Modelled recognition of a helix and an N-terminal loop on a phage protein by a nanobody

The surface of the target that the binder covers is built from two parts of the chain: one face of a helix running from about I52 to L65, and a loop near the N-terminus, K5 to D9. The helix offers greasy and aromatic side chains (Y56, M57, Y60, I61, L65) among polar and charged ones (E53, Q64). The loop is mostly polar, with two lysines, a tyrosine, a serine and an aspartate. The target is a phage protein, and the sequence used may be one domain of it: MAKRKYKSDKFQVRRINREWWVLEKDLESNCYLKHEQVATKTLANNYADDYIEQYYMNLYIQEQLKKPETV

The binder is a nanobody, a single antibody domain that reaches its target mainly through three loops, CDR1, CDR2 and CDR3. Residues in both chains are numbered sequentially from the first one shown. The starting design was: QVQLVESGGGLVQAGGSLRLSCAVSGRTSSIAIMGWFRQAPGKEREFVAGIVWGSGTTYVADSAKGRFTISRDNAKNSVYLQMDSLKPEDTALYYCAALVRRSDSYYSYDDTDDYWGQGTQVTVSS

Modelled complex:
């Protein structure tokens, strides 16, 4: 009974045609698109957490580089 | 309330090594990301290395790959930057940064605060 480590709507796990999929939210359409087929629900949840980590690390870096110089 | 305390900076010869440390104190139960940034005089601030706290996944800037290693100590809420094969162009003020979740839950990345240390100077002479 694996559960997601991170809350985010950026990546979701869904069963489609009896297969487990990681879905990524498309920024233009705001719909979830198939990203990766995974063998089990547990693996799908782990992959989704990994994609969320990567997404937020990239956002964090970009946001910190935009800030004005601090004291 | 969170404080970051950097240490380990100093003067070193080109080709030498330094190890920077950053300890997080205060309310630290929900660290999400920690990392190192640097800024040299007259230059834009740049990302050096980062680590996702929960997974330990690391990210290192292209300019530092193969030379710098980021690691963590979960028990001490600390992160380290091992800098090897130092070059004069690595001279900069190095800042530790942390992204901390406002809740104690690992499930919420969207509700976070960021914190910065005051920086530690690294000077590499030729």
């Amino acid at each position: 009974m694996a559960k997601r480590k991170y809350k985010s709507d950026k990546f979701q796990v869904r069963r489609i045609n009896r297969e487990w999929w990681v879905l990524e939210k498309d920024l233009e359409s705001n719909c979830y698109l198939k990203h990766e087929q995974v063998a089990t629900k547990t693996l799908a949840n782990n992959y989704a957490d990994d994609y969320i980590e990567q997404y937020y690390m990239n956002l964090y870096i970009q946001e910190q580089l935009k800030k004005p110089e601090t004291v | 309330q969170v404080q970051l305390v950097e240490s380990g900076g100093g003067l070193v010869q080109a080709g030498g090594s330094l190890r920077l440390s950053c300890a997080v104190s205060g309310r630290t139960s929900s660290i999400a990301i920690m990392g190192w940034f640097r800024q040299a005089p007259g230059k834009e601030r740049e990302f050096v290395a980062g680590i996702v706290w929960g997974s330990g996944t690391t990210y290192v800037a292209d300019s530092a790959k193969g030379r710098f290693t980021i690691s963590r100590d979960n028990a001490k809420n600390s992160v380290y930057l091992q800098m090897d094969s130092l070059k004069p162009e690595d001279t900069a003020l190095y800042y530790c940064a942390a992204l901390v979740r406002r809740s104690d839950s690992y499930y919420s990345y969207d509700d976070t605060d960021d914190y910065w240390g005051q920086g530690t100077q690294v000077t590499v002479s030729s």

All structures and binding outcomes here were computed, not measured in an experiment. Each mutant was built from the incumbent, the best design so far, and replaced it only if predicted to bind better. The starting design, the first incumbent, had no reliably modelled placement on the target, so its contacts were unknown.

The first mutant carried I51W and T57K, both in CDR2, and scored level with the incumbent, which was kept. I51W exchanged an aliphatic side chain for a large aromatic one, and T57K a short polar one for a long, positively charged one. Neither complex was placed reliably, so the contacts do not explain the result.

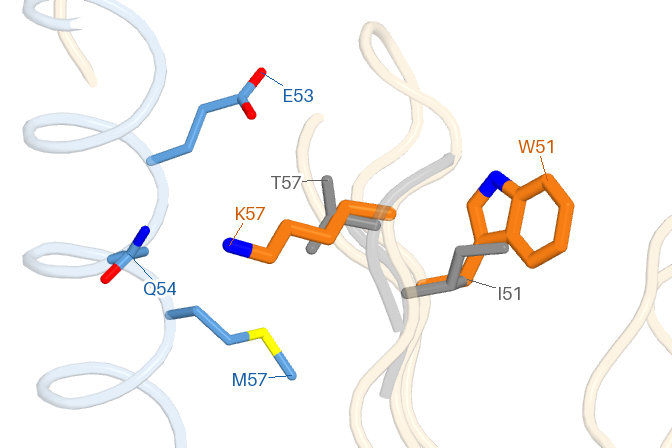
Close-up of I51W and T57K, with the old side chains in gray, the new ones in orange and target residues E53, Q54 and M57 in blue. Here and below, any dashes link polar atoms that lie close in one sampled model; some don't hold up in repeat predictions, and the text doesn't count them.

The next mutation, I33T in CDR1, was disfavored by the calculation, and I33 was retained. Threonine is smaller and more polar than isoleucine, so a loss of greasy surface may have contributed, although no dependable contacts were available for either residue.

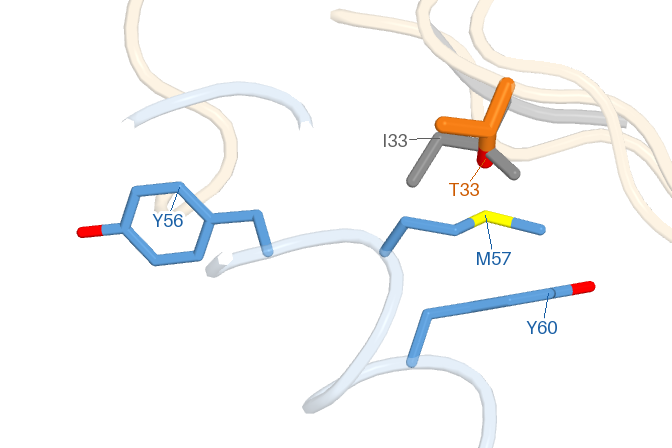
Close-up of I33T, with target residues Y56, M57 and Y60.

S55G, in CDR2, was predicted to be harmless but brought no gain, and the incumbent stood. The mutation removed a small hydroxyl-bearing side chain. With no trusted pose before or after, it could not be said whether that hydroxyl had a partner on the target.

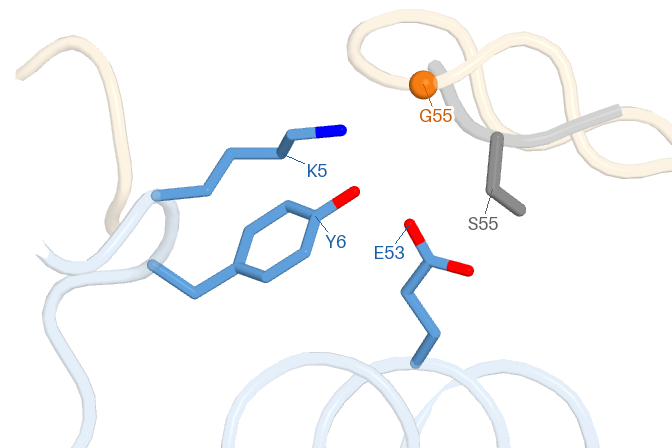
Close-up of S55G, with target residues K5, Y6 and E53.

In CDR3, A98N scored below the incumbent and was dropped. It replaced a small, nonpolar side chain with a larger, polar one, and either change might have been unwelcome. The models gave no contacts that could decide between them.

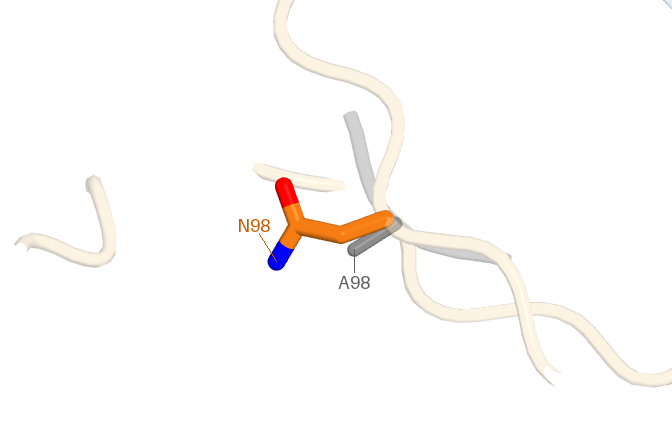
Close-up of A98N, with the old binder laid onto the new pose and no target residue close enough to be drawn.

D114W, towards the end of CDR3, was predicted to destabilize the complex, so D114 stayed. A compact, negatively charged side chain had given way to a bulky aromatic one. The added size may have been the difficulty, but the contacts on either side of the change remained unresolved.

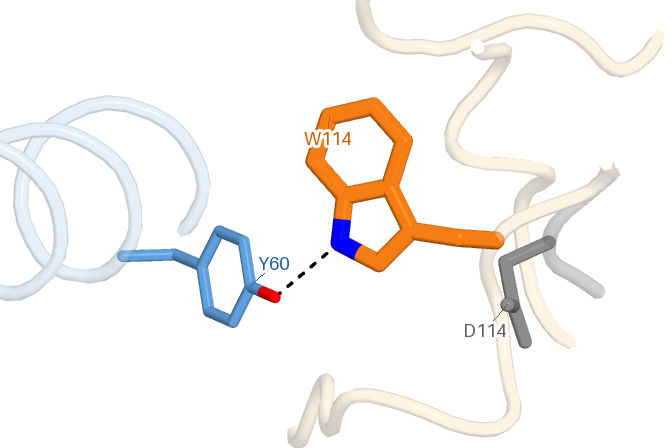
Close-up of D114W, with the old binder laid onto the new pose and target residue Y60.

A further mutant joined I33L in CDR1 to T57K in CDR2, and its computed binding was essentially unchanged; the incumbent was kept. Leucine is as greasy as isoleucine and similar in size, which may be why the swap was tolerated here. No reliable contacts were modelled for either position.

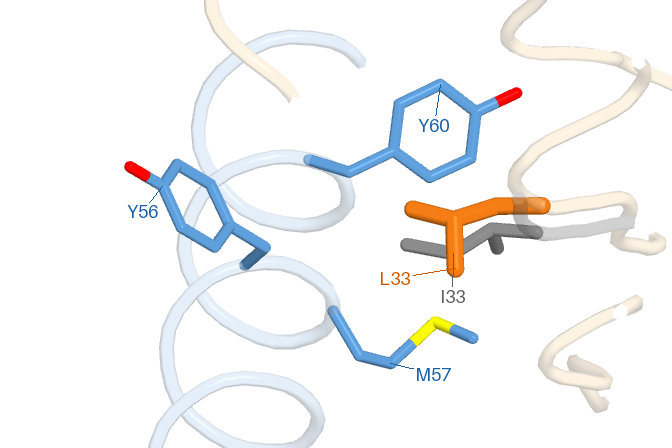
Close-up of I33L, with target residues Y56, M57 and Y60.

G50M in CDR2 was then combined with A98Y in CDR3, and computed binding went down, leaving the incumbent in place. Both mutations put a much larger side chain where a very small one had been. Crowding is a reasonable inference, but the pair does not show which position suffered, and the pose was again uncertain.

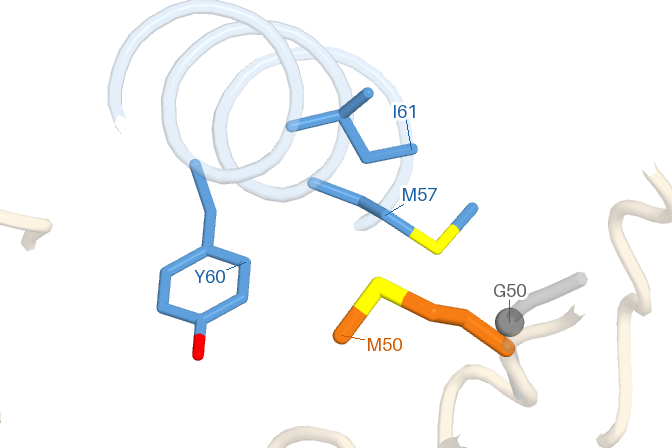
Close-up of G50M, with target residues M57, Y60 and I61.

I51L, in CDR2, scored above the incumbent and became the new one, with L51 carried forward. The mutation kept the side chain aliphatic and changed only its branching. In the new model L51 made just a marginal contact with the target's M57, too little to account for the gain by itself. The new incumbent could, however, be placed on the target with confidence, so its contacts could be read.

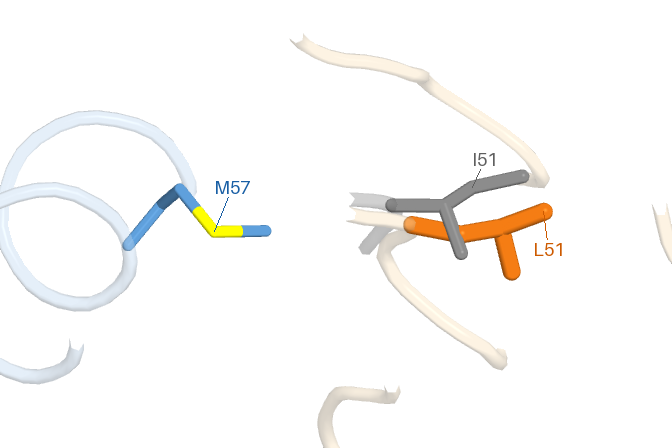
Close-up of I51L, with target residue M57.

D114Q was disfavored by the calculation, and the incumbent held. D114 had made a slight contact with the target's Q64, whereas the glutamine mutant had no dependable placement. Glutamine is longer than aspartate as well as uncharged, and the extra length may have fitted poorly.

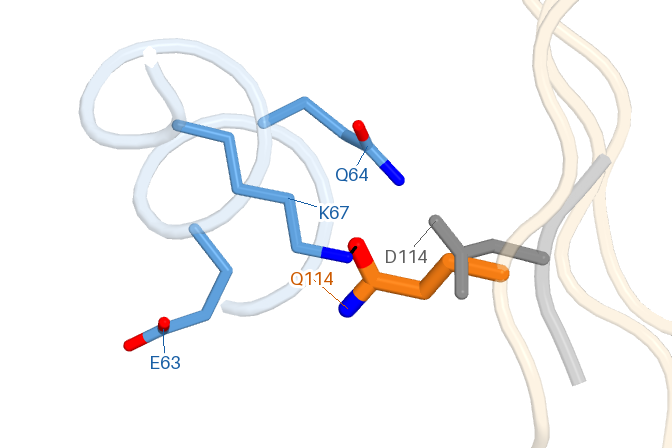
Close-up of D114Q, with target residues E63, Q64 and K67.

The mutant with Y59P in CDR2 and Y107S in CDR3 scored far below the incumbent and was rejected. In the incumbent, Y59 lay against the target's Q54 and M57, while Y107 rested on Y6 and shared a backbone-to-backbone hydrogen bond with K7. None of these contacts could be modelled reliably afterwards. Both mutations removed an aromatic ring, a plausible cause, though their separate shares are unknown.

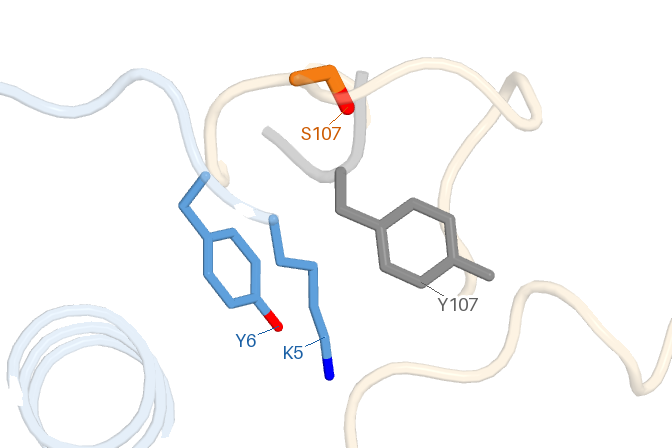
Close-up of Y107S, with target residues K5 and Y6.

G50V in CDR2 and Y107E in CDR3, made together, were predicted to be harmful, and neither was retained. G50 had touched the target's M57 only lightly, and Y107 had kept its contacts with Y6 and K7. After the change both sets were lost from confident view. Added bulk at 50 and the missing ring at 107 are both possible reasons.

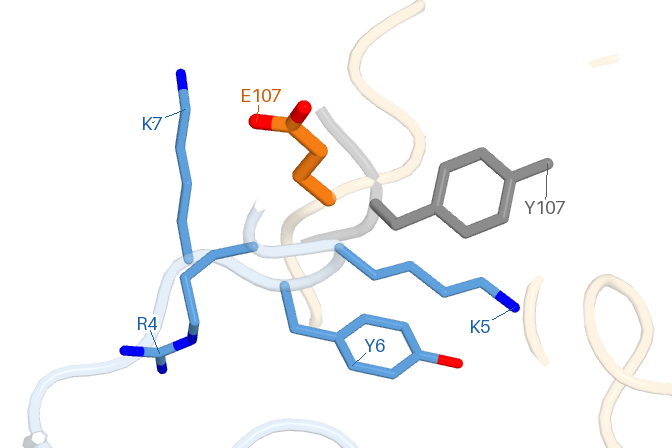
Close-up of Y107E, with target residues R4, K5, Y6 and K7.

Y59I in CDR2 was paired with Y109M in CDR3, and the mutant scored below the incumbent, which remained. Y59 had covered Q54 and M57 of the target, and Y109 had stacked its bulk against Y56. Isoleucine and methionine are greasy but not aromatic, so greasiness alone may not have replaced the two tyrosines. No trustworthy contacts were seen for the new residues.

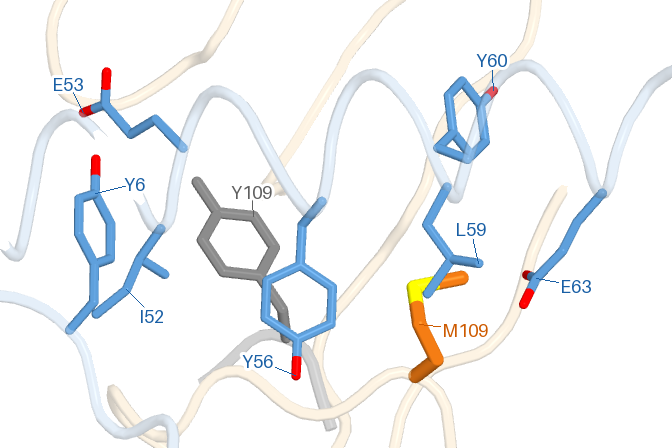
Close-up of Y109M, with the variant laid onto the earlier design's pose and target residues Y6, I52, E53, Y56, L59, Y60 and E63.

I33L, tested alone in CDR1, was predicted to destabilize the complex, and I33 was kept. I33 nestled against the target's M57 and Y60, a contact between greasy and aromatic groups. Leucine has much the same size and greasiness, so the difference may lie in side-chain shape. The mutant's own contacts could not be established.

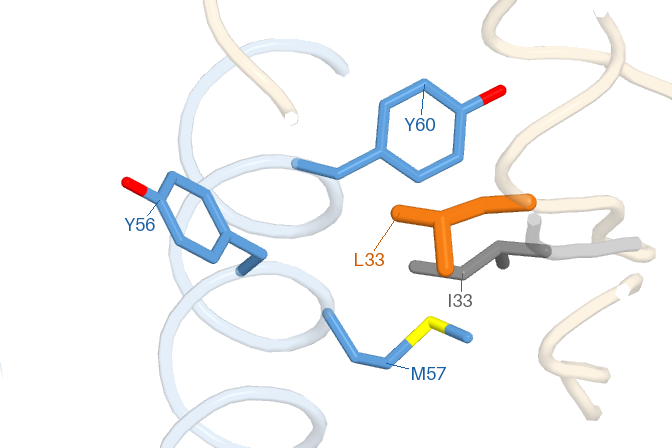
Close-up of I33L, with target residues Y56, M57 and Y60.

For I33V in CDR1 with A98F in CDR3, computed binding went down and the incumbent was unchanged. I33 had contacted M57 and Y60, and A98 had lightly met Y60. Valine is slightly smaller than isoleucine and phenylalanine far larger than alanine, so a less well-filled site and a crowded one are both conceivable. The mutant gave no reliable pose to separate them.

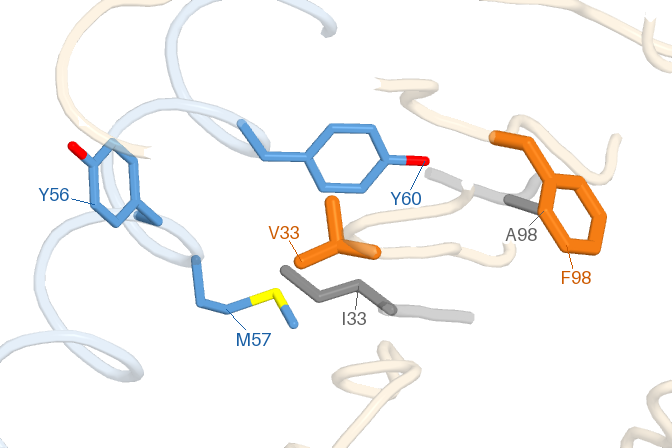
Close-up of I33V and A98F, with target residues Y56, M57 and Y60.

L99I and S108Q, both in CDR3, were together strongly disfavored by the calculation, and the incumbent stayed. L99 had been set against the target's Y60, and S108 had only grazed K7. The larger contact makes L99 the more obvious suspect, but the two mutations were never separated, and neither new residue had a confident placement.

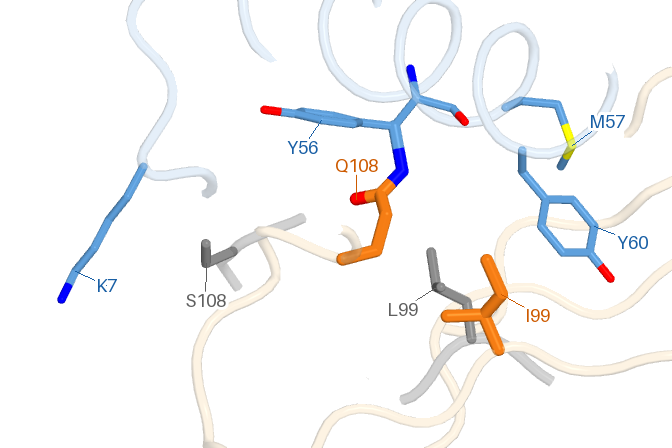
Close-up of L99I and S108Q, with target residues K7, Y56, M57 and Y60.

V52W and S55Y, both in CDR2, were together predicted to stabilize the complex, and this mutant became the incumbent with W52 and Y55 carried forward. V52 had touched only E53, and S55 had made a hydrogen bond to that same residue. W52 reached Y6, E53 and Y56 and formed a hydrogen bond to the backbone of E53, while Y55 settled on K5 and Y6. Nearby, T57 now contacted E53, and Y59 gained a hydrogen bond to the backbone of Q54. Larger aromatic side chains probably covered more of the target, though the gain belongs to the pair.

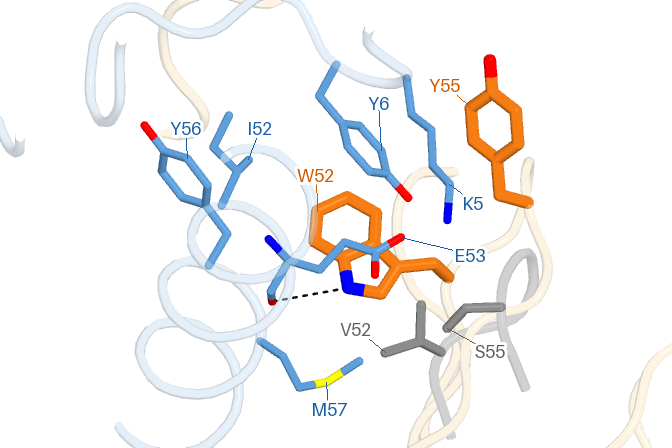
Close-up of V52W and S55Y, with target residues K5, Y6, I52, E53, Y56 and M57.

I33V in CDR1 and Y106W in CDR3 were combined next, and the mutant scored far below the incumbent, which was retained. I33 had held its place on M57 and Y60, and Y106 had lain along K7. Neither replacement could be placed dependably. Both mutations stayed within a familiar chemical class, so the size of the predicted loss is not explained by the contacts.

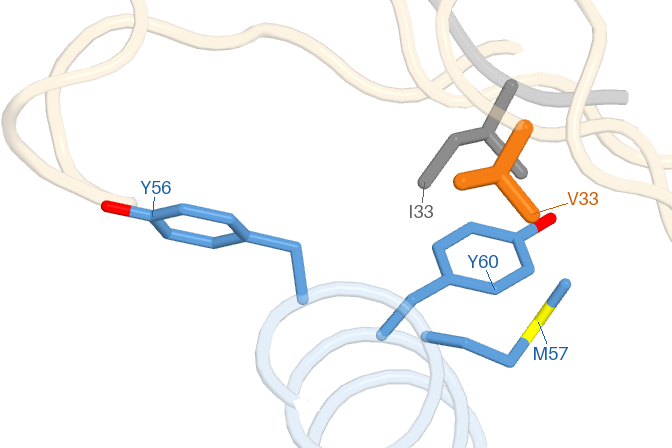
Close-up of I33V, with target residues Y56, M57 and Y60.

Y107N and D114N, both in CDR3, formed a mutant that scored far above the incumbent and replaced it, with both asparagines carried forward. Y107 had rested on K7 and S8. N107 instead made hydrogen bonds to D9 and to its backbone, along with a backbone-to-backbone hydrogen bond with K7. D114 had bonded to Q64 and formed a salt bridge with K67; N114 kept the first and lost the second. Y106 gained contacts with S8 and D9 and a hydrogen bond to the backbone of S8, while Y59 lost its bond to the backbone of Q54. A small polar side chain at 107 appears to suit this polar loop, but the gain cannot be divided between the two mutations.

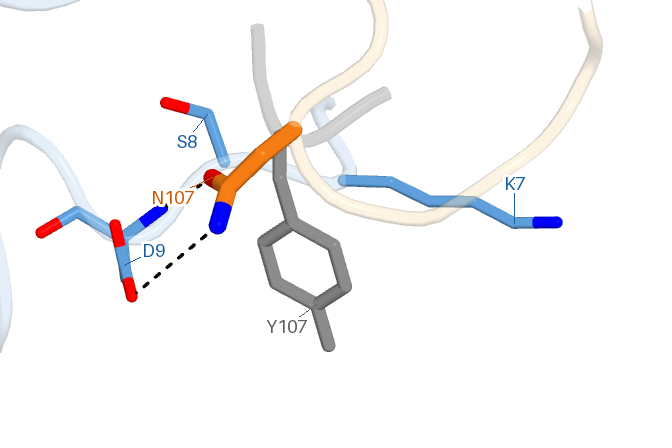
Close-up of Y107N, with target residues K7, S8 and D9.

The last incumbent was the best design overall. It combined I51L, V52W, S55Y, Y107N and D114N, was predicted to bind far better than the starting design, and had a confidently modelled interface. Its sequence was: QVQLVESGGGLVQAGGSLRLSCAVSGRTSSIAIMGWFRQAPGKEREFVAGLWWGYGTTYVADSAKGRFTISRDNAKNSVYLQMDSLKPEDTALYYCAALVRRSDSYNSYDDTDNYWGQGTQVTVSS

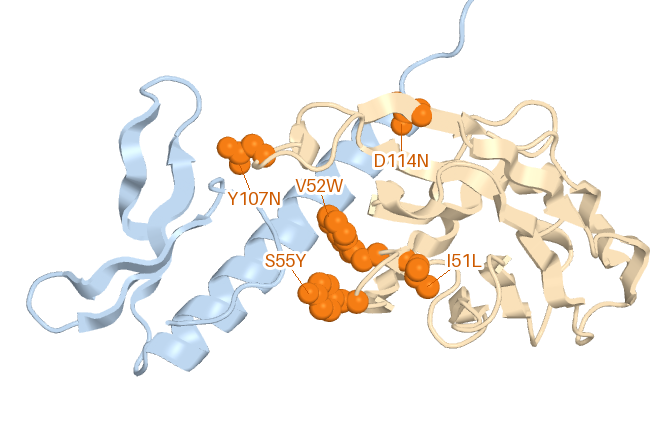
The whole final complex, with the target in pale blue, the binder in pale orange and the side chains that differ from the start as orange spheres.

Taken together, the predictions favor a binder that treats the two parts of this surface differently. Against the target's helix they favor greasy and aromatic side chains. I33 and L99 met Y60, with I33 also on M57, and framework residue F37 added contacts with Y60, Q64 and L65. Isoleucine was the best residue tried at 33: threonine and, in the later background, leucine scored lower alone, and valine did so only in company. Leucine had looked harmless there earlier, beside T57K. At 99, the only evidence against isoleucine comes from a double mutant.

In CDR2, the predictions favor aromatic side chains at 52 and 55, where W52 and Y55 bridged the helix and the loop through E53, Y56, K5 and Y6. They were tested only as a pair. Y59 is best left aromatic, since proline and isoleucine both accompanied losses, though always with a second mutation. Leucine at 51 was favored on its own, despite its slight contact.

Against the target's N-terminal loop, the predictions favor polar CDR3 side chains that can form hydrogen bonds, together with tyrosine. N107 bonded to D9, Y106 covered K7, S8 and D9, and D104 formed a salt bridge with K7. Small size and polarity were not enough at 107, as serine there was part of a strongly disfavored pair. Y109, on Y6 and Y56, also seems worth keeping.

At 114 a compact polar side chain able to reach Q64 looks preferable, as tryptophan and glutamine both scored lower alone; asparagine's benefit was seen only alongside Y107N. Larger side chains are best avoided at 50 and 98. Every one tried there went with a predicted loss, although only A98N was tested by itself.